# Designing a nanobody against an IclR family regulator

The target was a DNA-binding IclR family transcriptional regulator from Actinomycetes.

Target sequence: MSTAAGEDRLLAVAAPVLMQLRDLTGESAQLYRRQGDERVCVAAAERASGLRDTVPVGSALPMGAGSAAQILLAWEEPDRLHRGLRGAKFSAATLASVRRRGWAHSVGEREQGVASVSAPIRGSGGKVIAAVSVSGPIERLTRAPGRLHAVPVMAAAERITEAMRRTS

Starting nanobody, numbered sequentially along the chain: EVQLVESGGGLVQPGGSLRLSCAASGGTIRNSLMGWFRQAPGKEREFVAAILVSQGLTAYADSVKGRFTISADNSKNTAYLQMNSLKPEDTAVYYCAKDSDGDFGDWGQGTLVTVSS

This is the structural model for those sequences.
Amino acid sequence: MSTAAGEDRLLAVAAPVLMQLRDLTGESAQLYRRQGDERVCVAAAERASGLRDTVPVGSALPMGAGSAAQILLAWEEPDRLHRGLRGAKFSAATLASVRRRGWAHSVGEREQGVASVSAPIRGSGGKVIAAVSVSGPIERLTRAPGRLHAVPVMAAAERITEAMRRTS
Amino acid sequence: EVQLVESGGGLVQPGGSLRLSCAASGGTIRNSLMGWFRQAPGKEREFVAAILVSQGLTAYADSVKGRFTISADNSKNTAYLQMNSLKPEDTAVYYCAKDSDGDFGDWGQGTLVTVSS
């Protein structure tokens, strides 16, 4: 599915979008791809100072927790979806809601005190190939982080998706 | 208590256009996340578009991007969905929704859009 050239293009397209998303929201922004039963942070634009979520590039995180995991799993085929839900901090009902609204949120699933919002990046044919996220302390994002952040995160995902579909 | 009333649905031929309106009362939309959703017969309700009204930021479902435009008019306390280049697969009941807590909790009753020859 992915190639080194395709991965390089995704990272090149995403980098400026992540910086703009960080600047617009004031929160750390990340790009995640699914690799096996994990999600890997493949790019990040970290909030410059103060209390913030820090996710090192290259970090592998479980598919069972967090808004990016919800995004990467929500549109999977039934067998993979059911396997991903075993032991997950979110439910099938949660993933159904993600499919309906087009974005995911999480409060304290992966890490206490951290909230996040994520949206899907799609390749040609509409397949989810990555997730773009913002994350930070619940004190700023609140327990309802989608109110202020769902639209910016979805718009970032749309920009990356559009760029990935263009011939350059 | 916020109430949302959609209007503007109807029957239209493929390639045609419609403009949906969502008039809000009992609260302002100025600082709200407003959204449009749709539900085709036998399918789950799905996201169409959203606007963060205070900043004018918009987002769209992949299936409608480039064809639909969400907007808001604070003076009329109304959100809109301009639907162009309509296709039969756009046939659905369209719902307006308003957020106050990061998830959509206030919903209208829906307006039917039918795209057919």
């Amino acid at each position: 599915m992915s190639t080194a050239a395709g991965e390089d293009r995704l990272l090149a397209v995403a980098a400026p979008v992540l910086m703009q998303l960080r600047d617009l929201t004031g929160e750390s922004a990340q790009l995640y791809r699914r690799q096996g039963d994990e999600r890997v942070c493949v790019a990040a634009a970290e909030r410059a100072s103060g209390l913030r979520d820090t996710v090192p590039v290259g970090s592998a995180l479980p598919m069972g927790a967090g808004s990016a995991a919800q995004i990467l799993l929500a549109w999977e085929e039934p067998d993979r979806l059911h396997r991903g839900l075993r032991g997950a901090k979110f439910s099938a009902a949660t993933l159904a809601s993600v499919r309906r609204r087009g974005w995911a949120h999480s409060v304290g699933e992966r890490e206490q005190g951290v909230a996040s919002v994520s949206a899907p990046i799609r390749g040609s044919g509409g397949k989810v190939i990555a997730a773009v996220s913002v994350s930070g302390p619940i004190e700023r994002l609140t327990r309802a982080p989608g109110r202020l952040h769902a639209v910016p995160v979805m718009a970032a995902a749309e920009r990356i998706t559009e760029a990935m579909r263009r011939t350059s | 208590e916020v109430q949302l009333v959609e209007s503007g649905g109807g029957l239209v031929q493929p390639g045609g256009s419609l403009r949906l309106s969502c008039a809000a009362s009992g609260g302002t939309i100025r600082n709200s996340l407003m959204g449009w959703f749709r539900q085709a017969p036998g399918k789950e309700r799905e996201f169409v578009a959203a606007i963060l009204v205070s900043q004018g930021l918009t987002a769209y479902a992949d299936s409608v991007k480039g064809r639909f435009t969400i907007s808001a008019d604070n003076s009329k306390n109304t959100a809109y969905l301009q639907m162009n280049s309509l296709k039969p697969e756009d046939t659905a009941v369209y719902y307006c929704a308003k957020d106050s807590d990061g998830d959509f909790g206030d919903w209208g009753q829906g307006t039917l859009v039918t795209v057919s020859s």

All structures and outcomes here came from computational prediction, not measurement, and real binding may differ.

## Step 1: L33V/L57I/F104Y

The binder mutations L33V/L57I/F104Y gave a predicted gain over the starting design and became the incumbent. In CDR1, Leu33 had only grazed the target's Gly146, Arg147 and Val151, whereas the shorter Val33 packed against Val151. In CDR2, Ile57 kept leucine's contact with target Leu24 and added Val151 and Pro152. In CDR3, Phe104 had lacked a steady partner, but Tyr104 lay against target Arg101.

Elsewhere, binder Leu52 gained target Pro152, and binder Lys65 stopped packing on target Glu158. The β-branched side chains may have fitted the nonpolar helical surface better, though this step could not apportion the credit.

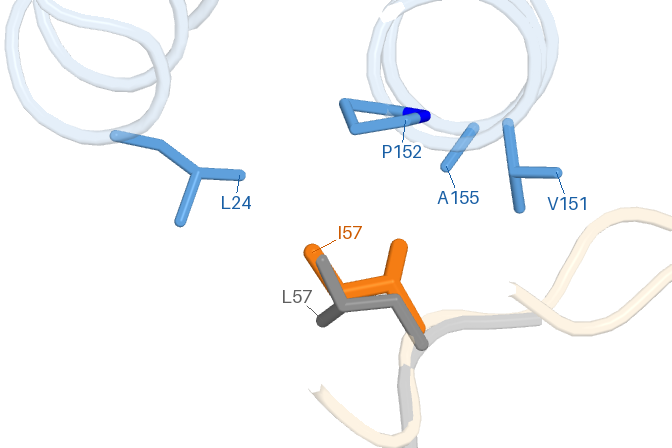
L57I beside target Leu24, Val151, Pro152 and Ala155, with the old side chain gray, the new one orange and target residues blue. Here and below, any dashes link polar atoms that lie close in one sampled model; the discussion ignores those that don't recur across predictions.

## Step 2: N31L/I51V/L52I

N31L/I51V/L52I came out far behind the incumbent in the prediction, with no reliable binding pose. Asn31 in CDR1 and Ile51 in CDR2 had only brushed target Arg147 and Val151, respectively, while Leu52 had packed against Leu148, Val151 and Pro152. Moving that leucine's branch point may have spoiled the fit, but the other mutations could also have been responsible.

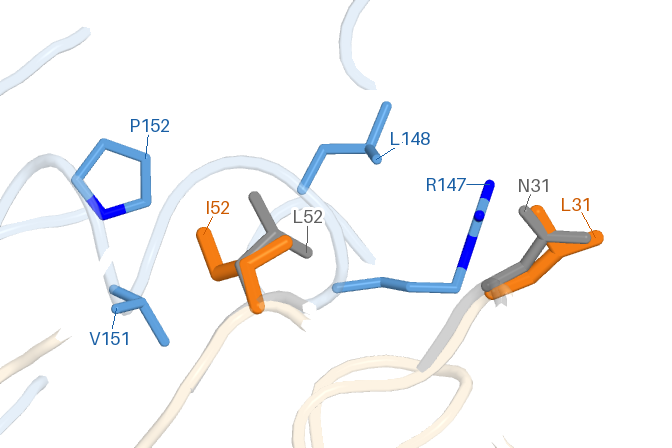
L52I and N31L laid onto the incumbent's pose, near target Arg147, Leu148, Val151 and Pro152.

## Step 3: T58D

T58D produced a large predicted loss. Threonine and aspartate at this CDR2 position both lightly touched target Val151 and Ala155, so the contacts did not explain the result. Placing a charge beside nonpolar residues may have carried a desolvation cost.

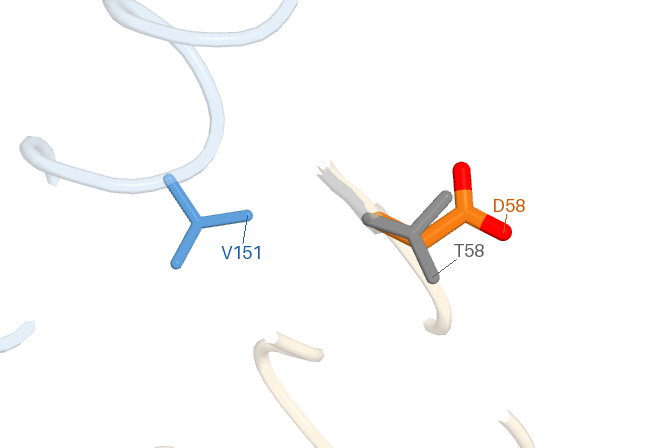
T58D next to target Val151.

## Step 4: T58Y/D103Q/Y104F

T58Y/D103Q/Y104F underperformed by a wide margin in silico, and the binder could not be placed with confidence. In the incumbent's CDR3, Asp103 had formed a salt bridge with target Arg101, and both it and Tyr104 had packed against that arginine. Glutamine removed the charge, phenylalanine removed a hydroxyl, and Tyr58 added bulk near target Val151 and Ala155. Losing the ion pair was one plausible cause.

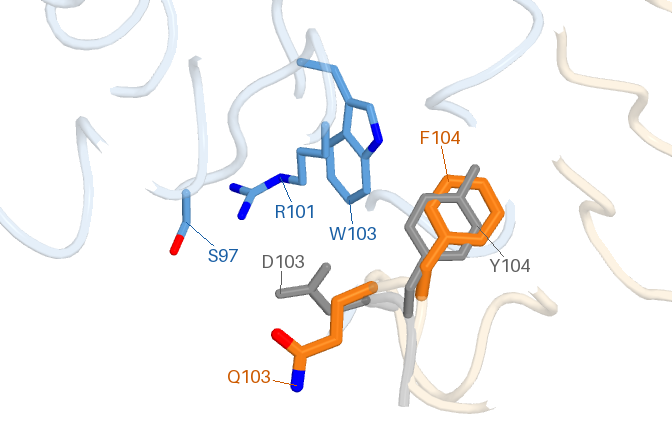
D103Q and Y104F with target Ser97, Arg101 and Trp103.

## Step 5: D101T

With D101T, the design fell far behind in the prediction. Binder Asp101, in CDR3, had only skimmed target Ala144. The threonine packed against target Trp103, binder Glu44 met target Arg100, and binder Asp99 gained packing and a salt bridge with target Arg147. However, binder Ile57 lost target Pro152, and binder Asp103 lost its salt bridge to target Arg101. The new contacts apparently did not make up for what was disturbed.

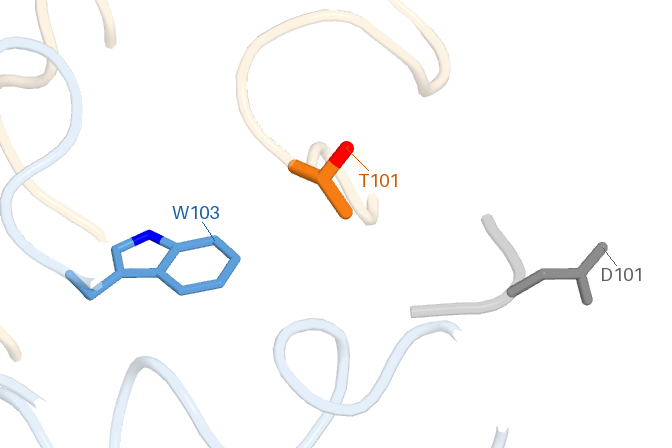
D101T near target Trp103, with the old binder laid onto the new pose.

## Step 6: A59Y

A59Y brought a large predicted loss and left the pose uncertain. Ala59, in CDR2, had packed against target Met154. A methyl group in direct contact with a helix probably left no room for an aromatic ring.

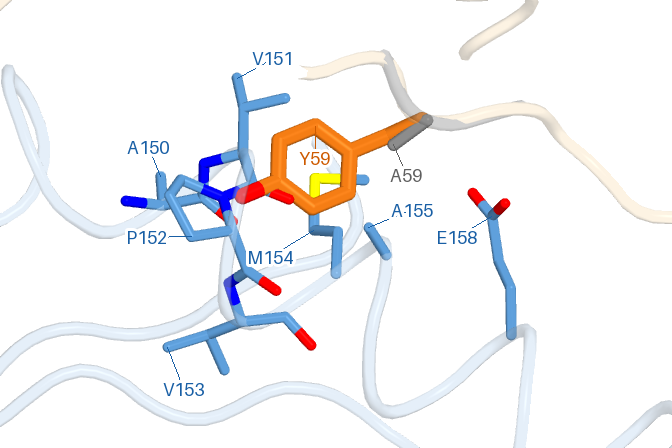
A59Y laid onto the incumbent's pose, beside the target stretch from Ala150 to Ala155 and Glu158.

## Step 7: I57M

I57M underperformed badly in silico, yielding no dependable complex. Ile57 had spanned target Leu24, Val151 and Pro152. Methionine is also hydrophobic, but it is longer, unbranched and more flexible, which suggested that shape mattered on this patch.

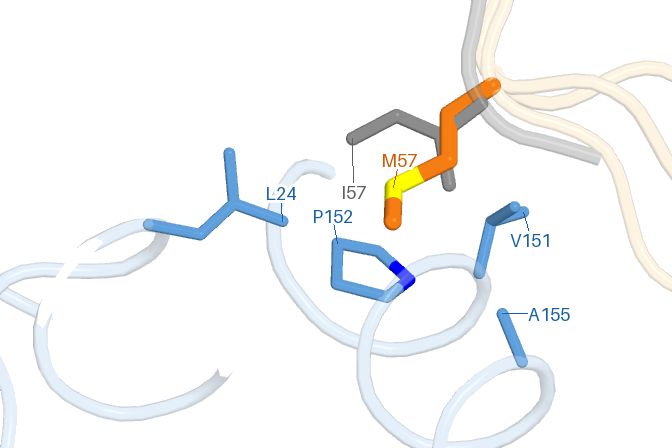
I57M with target Leu24, Val151, Pro152 and Ala155.

## Step 8: N31Q/A50R/G102N

N31Q/A50R/G102N came out far behind in the prediction, which found no convincing pose. All three original residues had made only light contact: Asn31 with target Arg147, Ala50 in CDR2 with Val151, and Gly102 in CDR3 with Trp103, Ala144, Gly146 and Arg147. Every replacement was larger, so crowding was a possible cause, as was arginine's charge near a nonpolar surface.

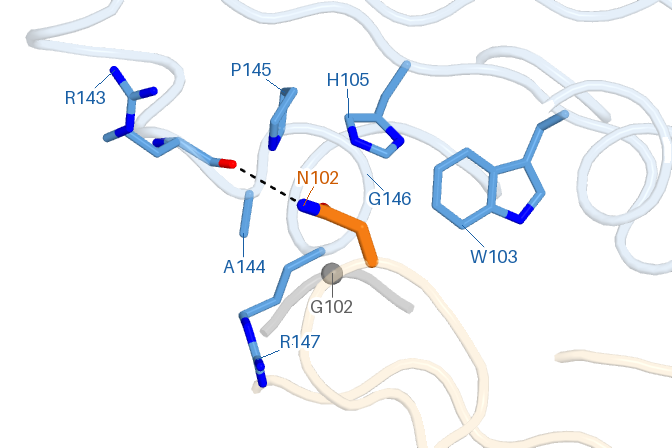
G102N among target Trp103, His105 and the stretch from Arg143 to Arg147.

## Step 9: D99M

D99M outperformed the incumbent in silico and replaced it. Asp99, in CDR3, had made only glancing contact with target Arg147, whereas methionine packed against Trp103 in a target loop. A flexible, sulfur-containing side chain sits well on an indole ring, and this contact probably offered more than a charge with no steady partner.

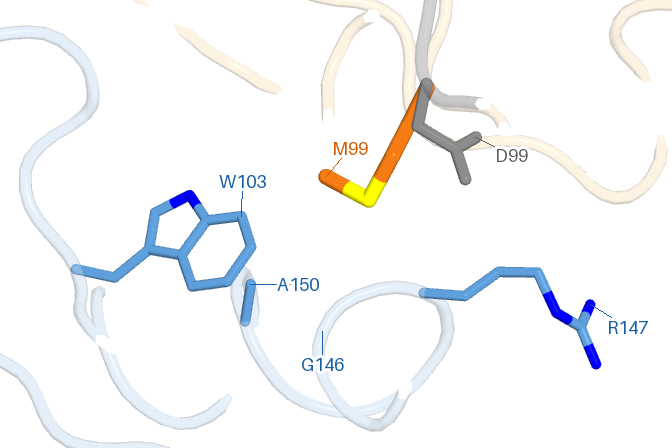
D99M with target Trp103, Gly146, Arg147 and Ala150.

## Step 10: V33L

V33L, a return to the starting residue, caused a large predicted loss, and no pose could be trusted. Val33 had packed against target Val151. This reversion isolated one mutation from step 1 and showed that valine mattered in the incumbent, probably because leucine's extra carbon fitted poorly against the helix.

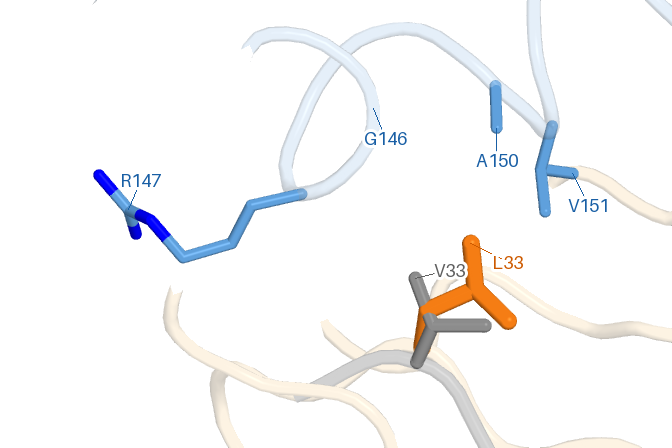
V33L beside target Gly146, Arg147, Ala150 and Val151.

## Step 11: N31T/D101I/Y104E

N31T/D101I/Y104E trailed far behind in the prediction, without a well-defined binding mode. In the incumbent, binder Asn31, Asp101 and Tyr104 had only brushed target Arg147, Ala144 and Trp103, respectively. Such light contacts explained little, although exchanging both a charge and an aromatic ring may have reshaped CDR3.

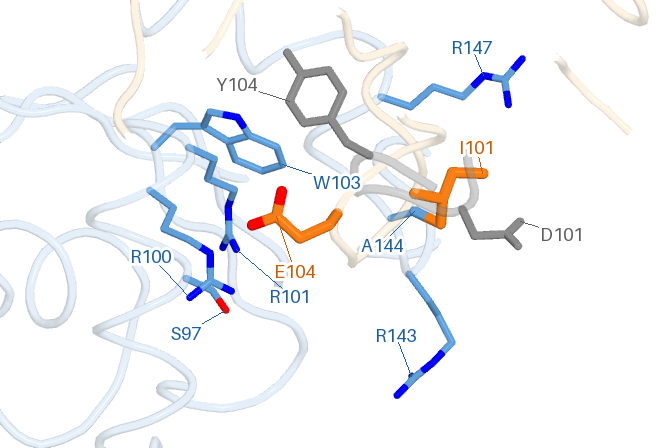
D101I and Y104E with target residues including Arg100, Arg101, Trp103, Ala144 and Arg147.

## Step 12: Q55F/M99F/D101L

For Q55F/M99F/D101L the predicted loss was large, and the binder's placement was unresolved. Gln55 in CDR2 had grazed target Leu24, Met99 had packed on target Trp103, and Asp101 had lain at the edge of target Ala144. A rigid ring may not have reproduced methionine's fit, but the binder also lost Asp101, so no single cause could be assigned.

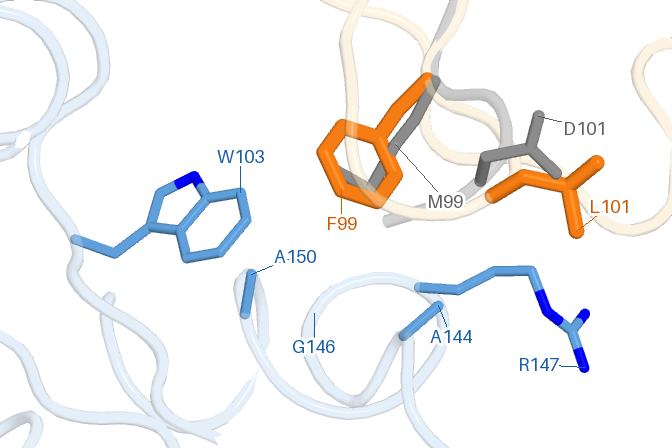
M99F and D101L laid onto the incumbent's pose, near target Trp103, Ala144, Gly146, Arg147 and Ala150.

## Step 13: D101W

D101W strongly underperformed in silico and gave no credible pose. It put the largest side chain where aspartate had scarcely reached target Ala144. Bulk alone was an incomplete explanation, since the small threonine had also fared poorly here.

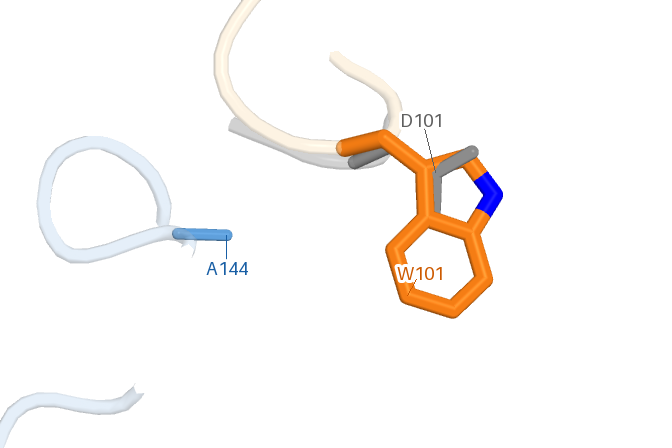
D101W laid onto the incumbent's pose, near target Ala144.

## Step 14: D101Q

D101Q also led to a large predicted loss. Glutamine kept the same faint contact with target Ala144, so direct contacts did not account for it. Every replacement of binder Asp101 had removed a negative charge. That charge may have complemented the arginine-rich target surface, or the aspartate may have helped shape CDR3.

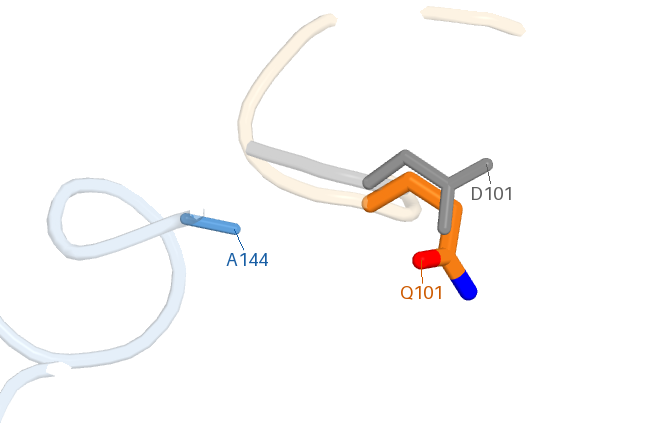
D101Q near target Ala144.

## Step 15: V33L/I57L/M99F

V33L/I57L/M99F came out far behind in the prediction, with no settled position on the target. It altered three packing residues: Val33 on target Val151, Ile57 on Leu24, Val151 and Pro152, and Met99 on Trp103. Because V33L alone had produced a large loss, this step revealed little about the other two mutations.

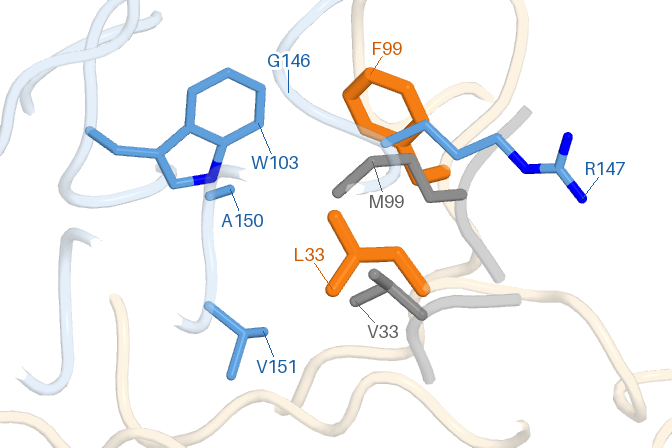
M99F and V33L with target Trp103, Gly146, Arg147, Ala150 and Val151.

## Step 16: I57P

I57P resulted in a large predicted loss, and the complex could not be modelled reliably. Proline probably lacked isoleucine's reach across target Leu24, Val151 and Pro152. It also removes a backbone NH and restricts the chain, which may have distorted CDR2.

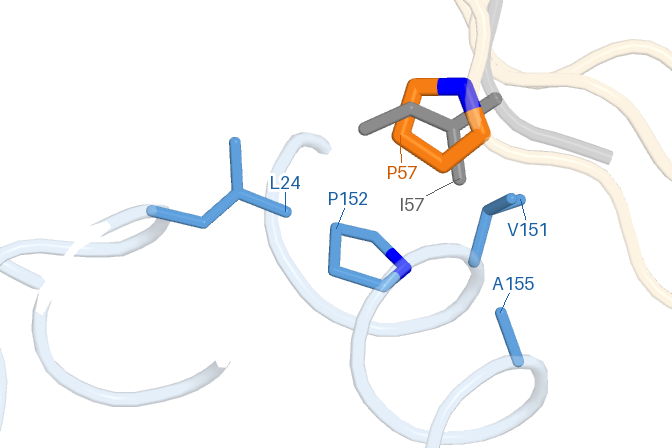
I57P with target Leu24, Val151, Pro152 and Ala155.

## Step 17: S100D

S100D delivered a predicted gain and became the incumbent. Ser100, in CDR3, had made no steady contact, and the aspartate only just reached target Arg147, without a salt bridge. Neighboring binder Met99 gained packing against target Gly146. The added negative charge may have suited the basic surroundings or helped position the loop.

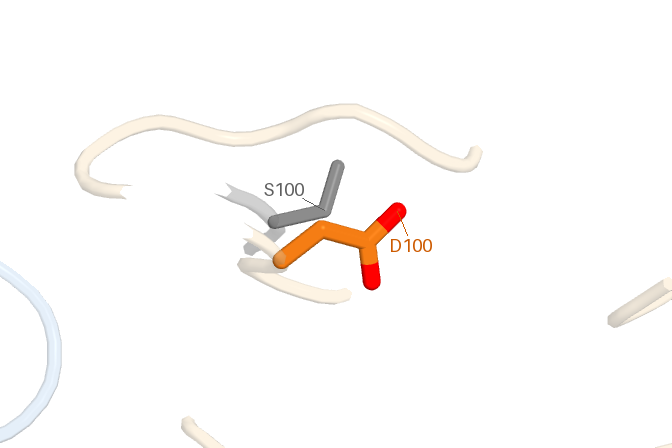
S100D, with no target residue close enough to be drawn.

## The final design

The best design carried L33V/L57I/D99M/S100D/F104Y. It far outperformed the starting nanobody in silico, and its interface was predicted with confidence.

Final sequence: EVQLVESGGGLVQPGGSLRLSCAASGGTIRNSVMGWFRQAPGKEREFVAAILVSQGITAYADSVKGRFTISADNSKNTAYLQMNSLKPEDTAVYYCAKMDDGDYGDWGQGTLVTVSS

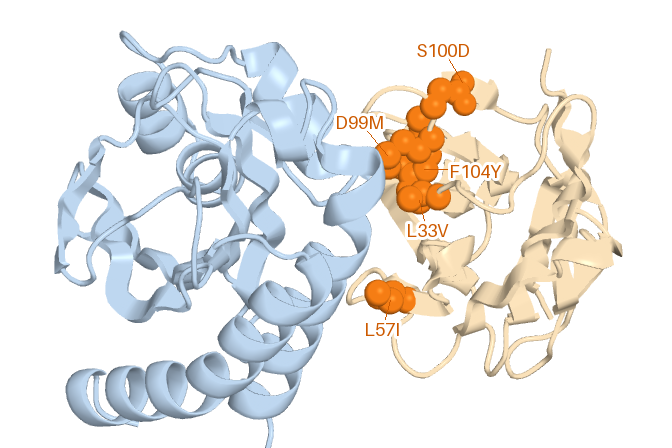
The final complex, with the target pale blue, the binder pale orange and side chains that differ from the start as orange spheres.

## What this target wants from a binder

The predictions favored closely fitted aliphatic side chains on the target's helical patch: binder Val33 on Val151, Leu52 on Val151 and Pro152, Ile57 on those two and Leu24, and the small Ala59 on Met154. In CDR3 they favored flexible Met99, which lay against target Trp103, Gly146 and Arg147.

The framework supplied further contacts, although no step mutated it. Binder Phe37 and Phe47 packed against target Arg101, and Phe47 also met Met154 and made a backbone hydrogen bond with Arg100. The backbones of binder Tyr60 and CDR1's Asn31 hydrogen-bonded to target Glu158 and Arg147, respectively.

Complementary charges completed the modelled interface: binder Asp62 paired with target Arg165, Lys65 with Glu158 and Glu162, and Asp103 with Arg101. The predictions also preferred aspartate at binder positions 100 and 101, despite little direct contact.

They disfavored leucine at binder position 33, methionine or proline at 57, aspartate at 58, tyrosine at 59, and every tested replacement of Asp101. Added hydrophobic bulk was therefore no general route to better predicted binding, which seemed to depend on precise shape and an acidic CDR3.